# Mutations in a minibinder designed against 30S ribosomal protein S1

The target is 30S ribosomal protein S1 from unclassified Bacteroidota.

Target sequence: MSKLTDAQKRYIEKLQPGQRATGVVKSFQDFGAFVSIGLISGLLHNKNIRWGRVEHPEHHLRLGQKIEIIILEVDKQNHRVSFGLKQLHQDPWEKFSLRHNSGDIISGTVLFKKPFGLIIQIVSGIEALLHVSELPEYNQSPNAIDHYHVDETYELKILELDKESKKLKVGFS

Starting binder sequence: MSSSSSRGSRAYWIRRLVEQARHGPPERLRLFVAGMAYWLGDRAEIREFLEELRSLPPEDREAIRRAASESDDFTAEELAILD

Predicted complex (target, then binder):
């Protein structure tokens, strides 16, 4: 049962979708972060933290961090508020898909190494898969991926670009 | 309709999975299975992909199911879609 004061209820009732606020990150869950905006806290769901992939919210946010957020939904009946962070920034796919096509050469930086390939950052919010089968050494060595390192930047070719699903696959030219 | 090359889309991944199931070593099949799971990312898309695999010949489907069961990318419920 919620233990909201009359002041908290009045605060929530004045909130509207589209309003901006400065919030403080209070806690993490697997599905997102709870953010305080003065008298009340609301949910910043993983899907609203950034335009790219979010595995864990604490990878992108810290406890006590001040962030600018936008109110997405206000449930006045249950006194719940949903926040967005990514909505204050343009979706990088809009510009990227207008500027690029399959076959283009782009620069990418290795974020993670996985047994199946490299996860490449192209710009903030756009990650690409470089599958091990696209590595030059793939047919010569079972350890082809060991030639590639996190934080290194490579010139890569766009093999597949799908704006609708926001998926990007790359390889070496 | 599709903006992807012949190497993109679910059809591309299914073709590569079948190719590896029939002709490649099992360890390479696992790498394609894991790559496709990452490519899909979303559990709903993963389940849709697995439903598409049900139309494959039983031999191909079983090889892919075995490879998928050997990775941490799929739940038991998802694997059951393949039988």
């Amino acid at each position: 049962m919620s233990k909201l004061t009359d002041a908290q209820k009045r605060y929530i009732e004045k909130l509207q979708p589209g309003q901006r606020a400065t919030g403080v990150v209070k806690s993490f869950q697997d599905f997102g972060a709870f953010v305080s905006i003065g008298l009340i806290s609301g949910l910043l769901h993983n899907k609203n933290i950034r335009w790219g992939r979010v595995e864990h919210p604490e990878h992108h946010l810290r406890l006590g961090q001040k962030i600018e957020i936008i109110i997405l939904e206000v449930d006045k009946q249950n006194h719940r508020v949903s926040f967005g962070l990514k909505q204050l920034h343009q979706d990088p796919w809009e510009k990227f898909s207008l500027r690029h096509n399959s076959g283009d050469i782009i620069s990418g930086t290795v974020l993670f190494k996985k047994p199946f390939g490299l996860i490449i950052q192209i710009v903030s919010g756009i990650e690409a898969l470089l599958h091990v089968s696209e590595l030059p050494e793939y047919n010569q060595s079972p350890n082809a991926i060991d030639h590639y390192h996190v934080d290194e930047t490579y010139e890569l070719k766009i093999l597949e670009l799908d704006k609708e699903s926001k998926k990007l696959k790359v390889g070496f030219s | 309709m599709s903006s992807s090359s012949s190497r993109g889309s679910r059809a591309y991944w299914i073709r590569r999975l079948v190719e590896q199931a029939r002709h490649g070593p099992p360890e390479r099949l696992r790498l394609f299975v894991a790559g496709m799971a990452y490519w899909l990312g979303d559990r709903a898309e993963i389940r849709e992909f697995l439903e598409e695999l049900r139309s494959l010949p039983p031999e191909d489907r079983e090889a892919i199911r075995r490879a998928a069961s050997e990775s941490d990318d799929f739940t038991a419920e998802e694997l059951a879609i393949l039988d």

All structures and effects on binding are computational predictions, and none has been tested by experiment.

## 1. S5A

S5A leaves predicted binding essentially unchanged. In helix 1 of the binder, S5 has no persistent contact with the target, and alanine only grazes target D162, S165 and K167. The neighbouring binder residue S6 gains a backbone hydrogen bond to target D162, without evident benefit. The starting design remains the parent.

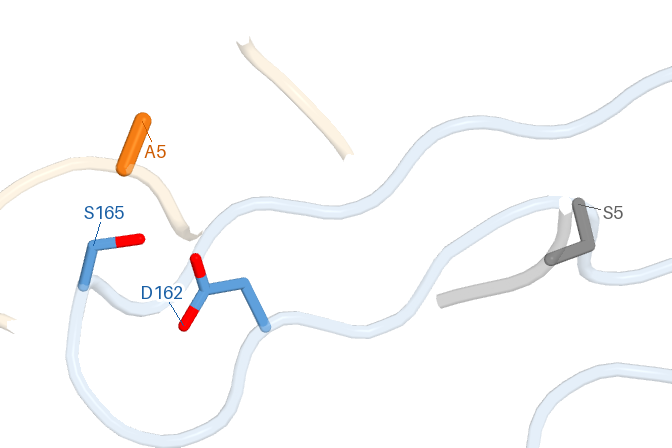
S5A near target D162 and S165, with the parent laid onto the variant's pose and the old side chain in gray, the new one in orange and target residues in blue. The close-ups each come from a single predicted structure, whose polar contacts are dashed; the text goes by what most predictions agree on, which may be fewer bonds.

## 2. Y12R

The Y12R variant is a better predicted binder. The tyrosine in helix 1 makes only marginal contact with target E134 and K169, whereas arginine lies against target E160 and forms a salt bridge with it. Binder S9 loses its backbone hydrogen bond to that glutamate, but pairing opposite charges probably more than compensates. This variant becomes the parent.

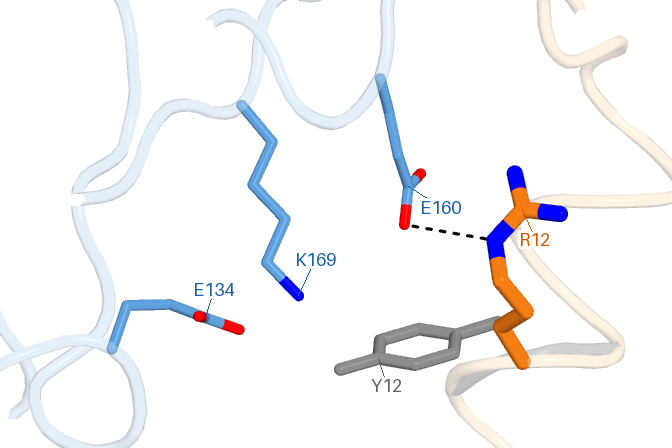
Y12R with target E134, E160 and K169.

## 3. A34P

A34P is predicted to destabilize the complex severely. In the parent, A34 in helix 2 rests against target F116; the variant cannot be placed reliably on the target, so its contacts are unknown. Proline lacks the amide hydrogen needed for helical hydrogen bonding and may distort a helix that supplies much of the interface. A34 is retained.

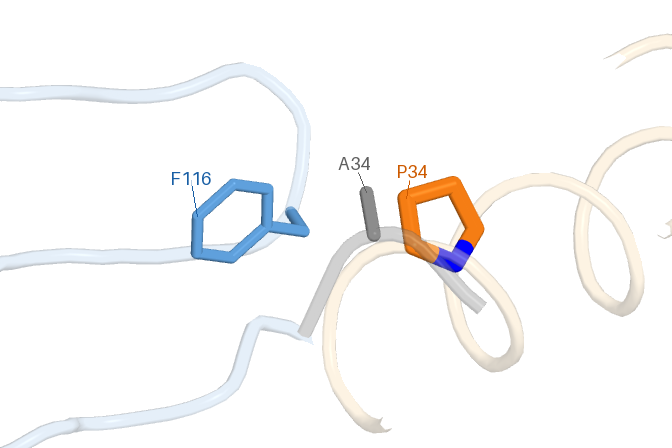
A34P with target F116.

## 4. L40Y

With L40Y, predicted affinity is much lower. Binder L40, in helix 2, is linked to target K167 by a backbone hydrogen bond, and no dependable bound arrangement emerges with tyrosine. The bulky ring may be hard to accommodate where the two chains approach closely. The mutation is dropped.

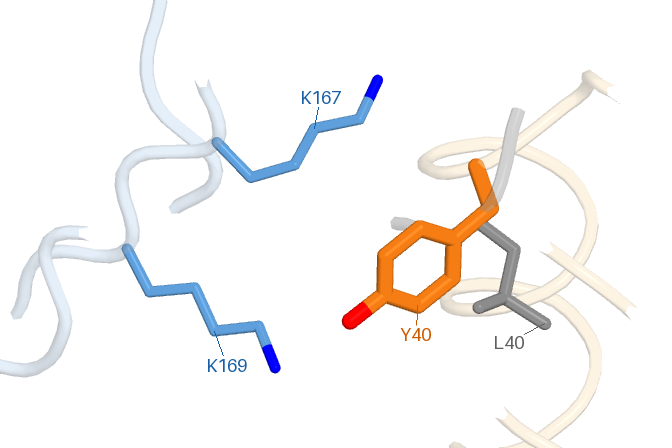
L40Y with target K167 and K169.

## 5. G41D

G41D makes no appreciable difference to predicted binding. The glycine, in a binder loop, just brushes target R53, while aspartate lies against it and forms a salt bridge. The cost of desolvating the charges or restricting the loop may cancel the value of this pairing. The parent keeps G41.

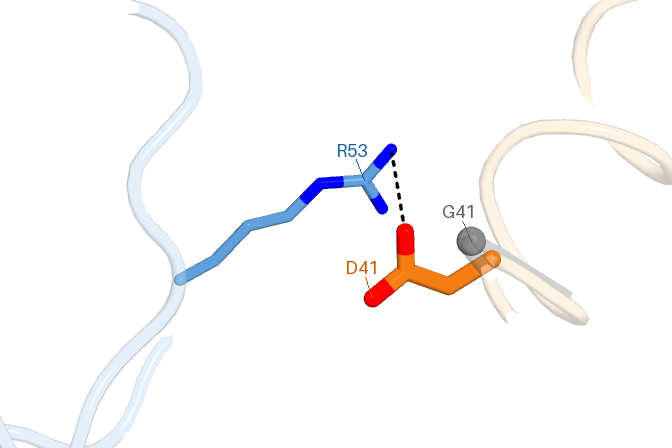
G41D with target R53.

## 6. S2W/R28E/F32L

The S2W/R28E/F32L variant is a far poorer predicted binder. In the parent, S2 near the N-terminus has no lasting target contact. In helix 2, R28 lies against target Y138 and hydrogen-bonds to its backbone, and binder F32 contacts target H131 and S133. The variant has no well-defined binding mode. Charge reversal at position 28 and loss of the ring at position 32 are plausible causes, but their effects cannot be separated from each other or from that of S2W. None is kept.

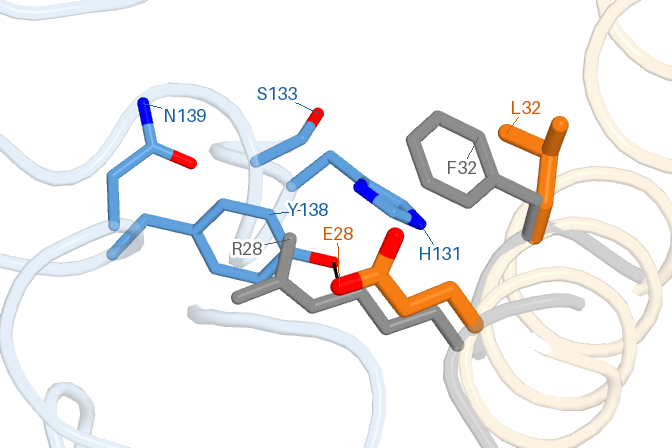
R28E and F32L with target H131, S133, Y138 and N139.

## 7. M1L/F32M/L40K

M1L/F32M/L40K greatly reduces predicted binding. Binder M1 has no regular partner on the target, but F32M removes the ring lying against target H131 and S133, and L40K introduces a long, positive side chain near target K167. Poorer packing or charge repulsion could contribute, although the modelled complex is too uncertain to show either, and no mutation can be singled out. The parent still carries only Y12R.

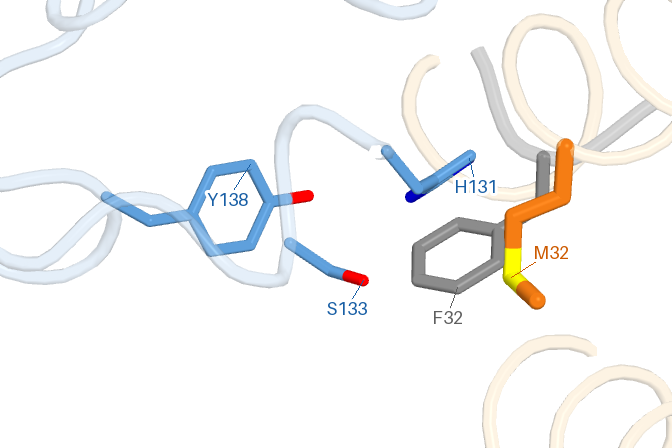
F32M with target H131, S133 and Y138.

## 8. G8R/P25E/F32H

The modelled interaction gets stronger with G8R/P25E/F32H. Binder positions 8, in helix 1, and 25, in a loop, make no sustained target contact before or after mutation. Histidine at position 32 keeps a flat ring against target H131 but gives up the packing with S133.

Elsewhere, binder S3 gains a hydrogen bond to target E164, binder R28 gains one to target N139, and binder L31 now meets target F116. These gains suggest a small adjustment across the interface, which cannot be credited to any one mutation. All three pass into the new parent.

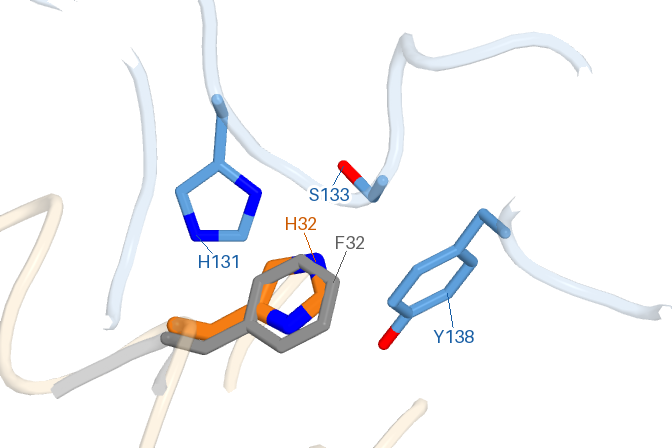
F32H with target H131, S133 and Y138.

## 9. L40A

L40A is predicted to stabilize the complex. The backbone hydrogen bond to target K167 persists, while binder S5 gains a hydrogen bond to target E164 and binder W13 gains packing against target K169. Together with the result for tyrosine, this suggests that a small side chain at position 40 lets the binder settle more favorably onto the target. L40A is carried forward.

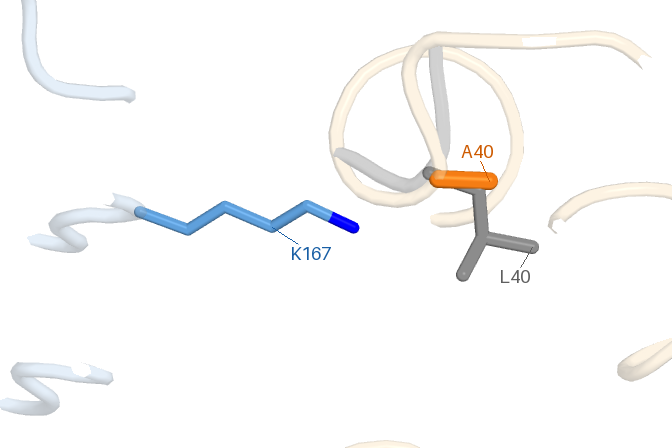
L40A with target K167.

## 10. R28L

Predicted affinity is far lower with R28L. Leucine still lies against target Y138, but its nonpolar side chain cannot reproduce the arginine's hydrogen bond to target N139. Packing alone therefore seems insufficient beside this target helix. The parent retains R28.

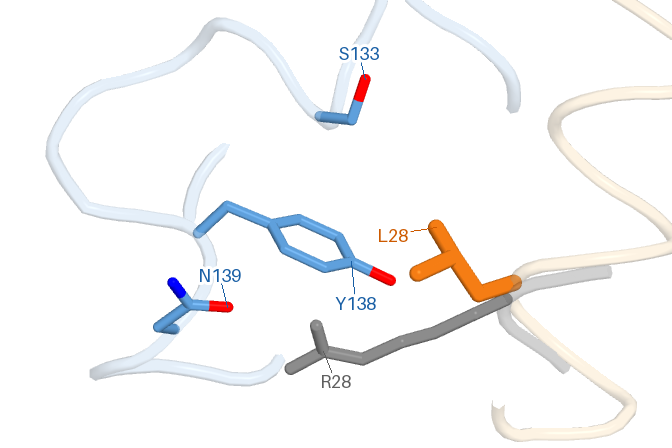
R28L with target S133, Y138 and N139.

## 11. R28Y

R28Y yields a poorer predicted binder, though the loss is smaller than with leucine. Contact with target Y138 again survives, and the hydrogen bond to target N139 again disappears. Tyrosine has a polar hydroxyl, but its rigid ring may be unable to position it as the flexible arginine positions its guanidinium group. The parent is unchanged.

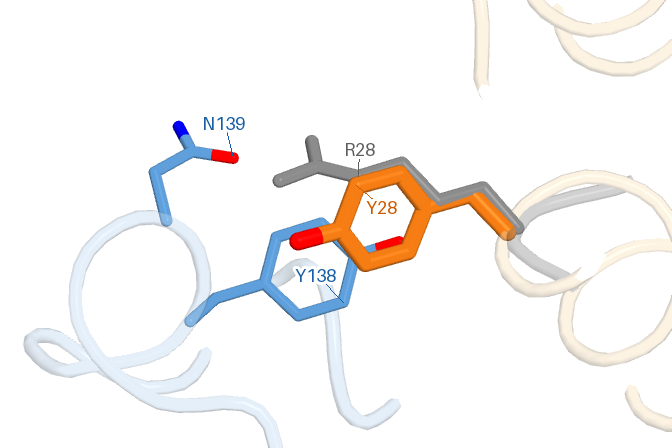
R28Y with target Y138 and N139.

## 12. A40V

A40V weakens the modelled interaction. The backbone hydrogen bond to target K167 remains, but binder W13 loses the packing against target K169 that accompanied L40A. Valine is larger than alanine, β-branched and less suited to a helix, so it may shift how the binder sits. A40 stays.

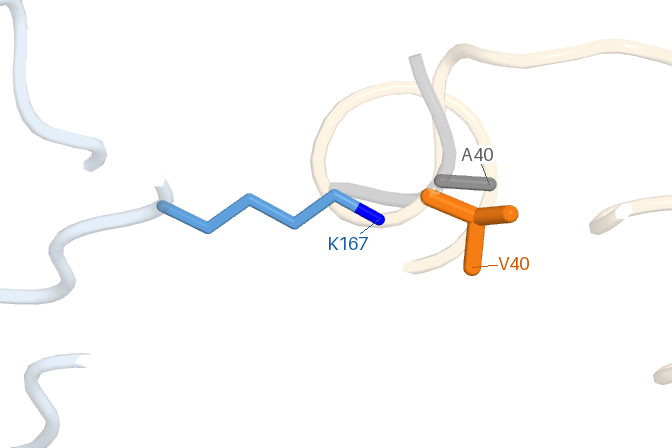
A40V with target K167.

## 13. W39Y

Predicted binding is reduced by W39Y. In helix 2, the tryptophan spreads over target strand residues K167, L168 and K169 and has a backbone hydrogen bond with K167. Tyrosine contacts target L129, K167 and K169 and hydrogen-bonds to E160, but lacks the L168 contact and the backbone bond.

Binder S3 gains packing with target E164, and binder S9 a hydrogen bond to target E160. However, binder S5 loses its hydrogen bond to target E164, and binder Y38 its packing with target L129. The new contacts apparently do not replace the fit of the larger indole ring, and W39 is kept.

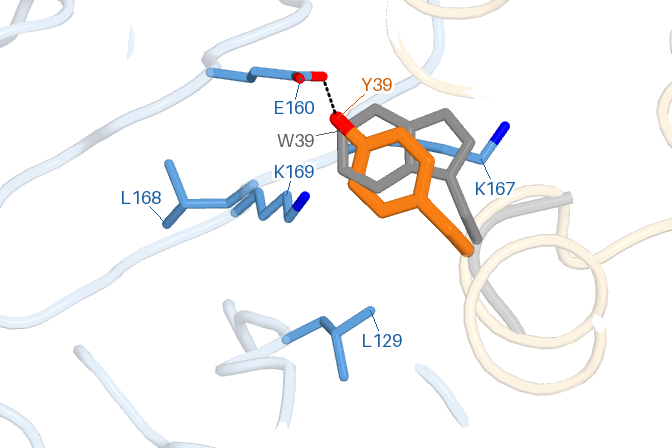
W39Y with target L129, E160, K167, L168 and K169.

## 14. G41Q

G41Q lowers predicted affinity. Glutamine rests against target K167 in place of glycine's glancing contact with target R53, and binder W13 no longer packs against target K169. Because aspartate is tolerated in an earlier parent, glycine does not appear essential. Replacing it may carry a cost that a salt bridge offsets but a neutral side chain does not. The mutation is not adopted.

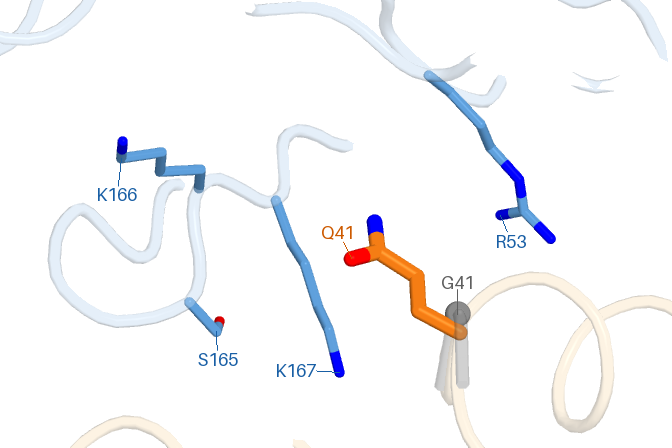
G41Q with target R53, S165, K166 and K167.

## 15. R16T

With R16T, predicted affinity is about the same. Binder R16, in helix 1, forms a salt bridge with target E160 but also sits near the positive charge of target K169. Threonine makes no consistent target contact, so the lost attraction and relieved repulsion may balance. The hydrogen bond from binder S5 to target E164 also disappears. The parent keeps R16.

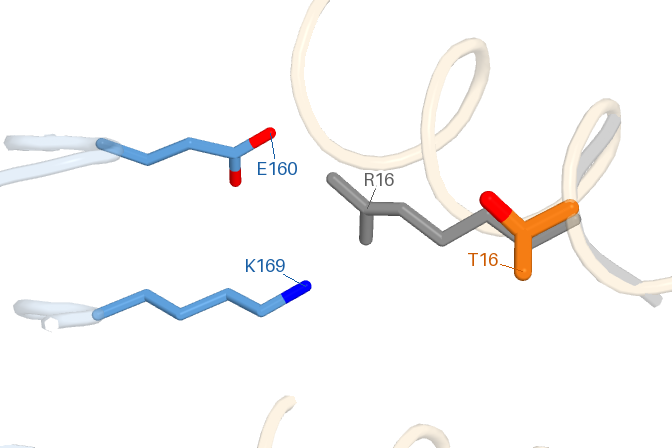
R16T with target E160 and K169.

## Final design and interface preferences

The best design is variant 9, which carries G8R/Y12R/P25E/F32H/L40A. It is a far better predicted binder than the starting design, and its interface is modelled with confidence.

Final binder sequence: MSSSSSRRSRARWIRRLVEQARHGEPERLRLHVAGMAYWAGDRAEIREFLEELRSLPPEDREAIRRAASESDDFTAEELAILD

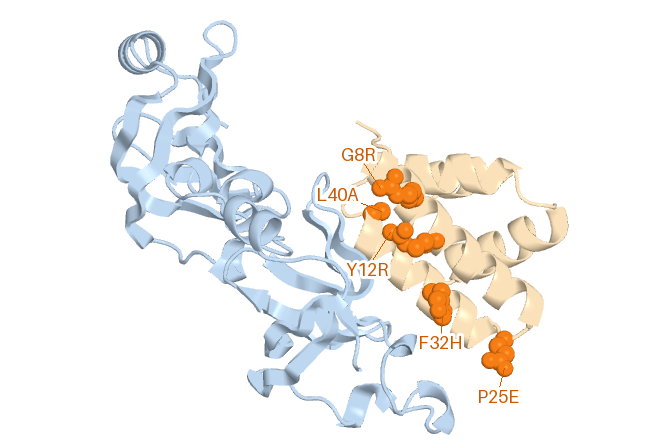
The whole final complex, with the target in pale blue, the binder in pale orange and side chains that differ from the start as orange spheres.

The predictions favor an intact helix 2 with hydrophobic and aromatic side chains facing the target. Binder L31 and A34 cover target F116, binder Y38 contacts target R53, F116, I119 and L129, and binder W39 lies along target K167 to K169. Tryptophan is preferred to tyrosine at position 39, and small alanine is the best residue tried at position 40. Position 28 favors arginine, which combines packing against target Y138 with a hydrogen bond to N139. Histidine appears to suit position 32, though it is only assessed alongside other mutations.

Outside this helix, the predictions favor arginine at binder position 12, paired with target E160. Binder E45 pairs with target K167, but its contribution is untested. Not every salt bridge matters: adding one at position 41 or removing one at position 16 leaves predicted binding unchanged. The models argue against proline at position 34, larger residues at position 40, glutamine at position 41, and replacements for R28 that keep its packing but sacrifice its hydrogen bond.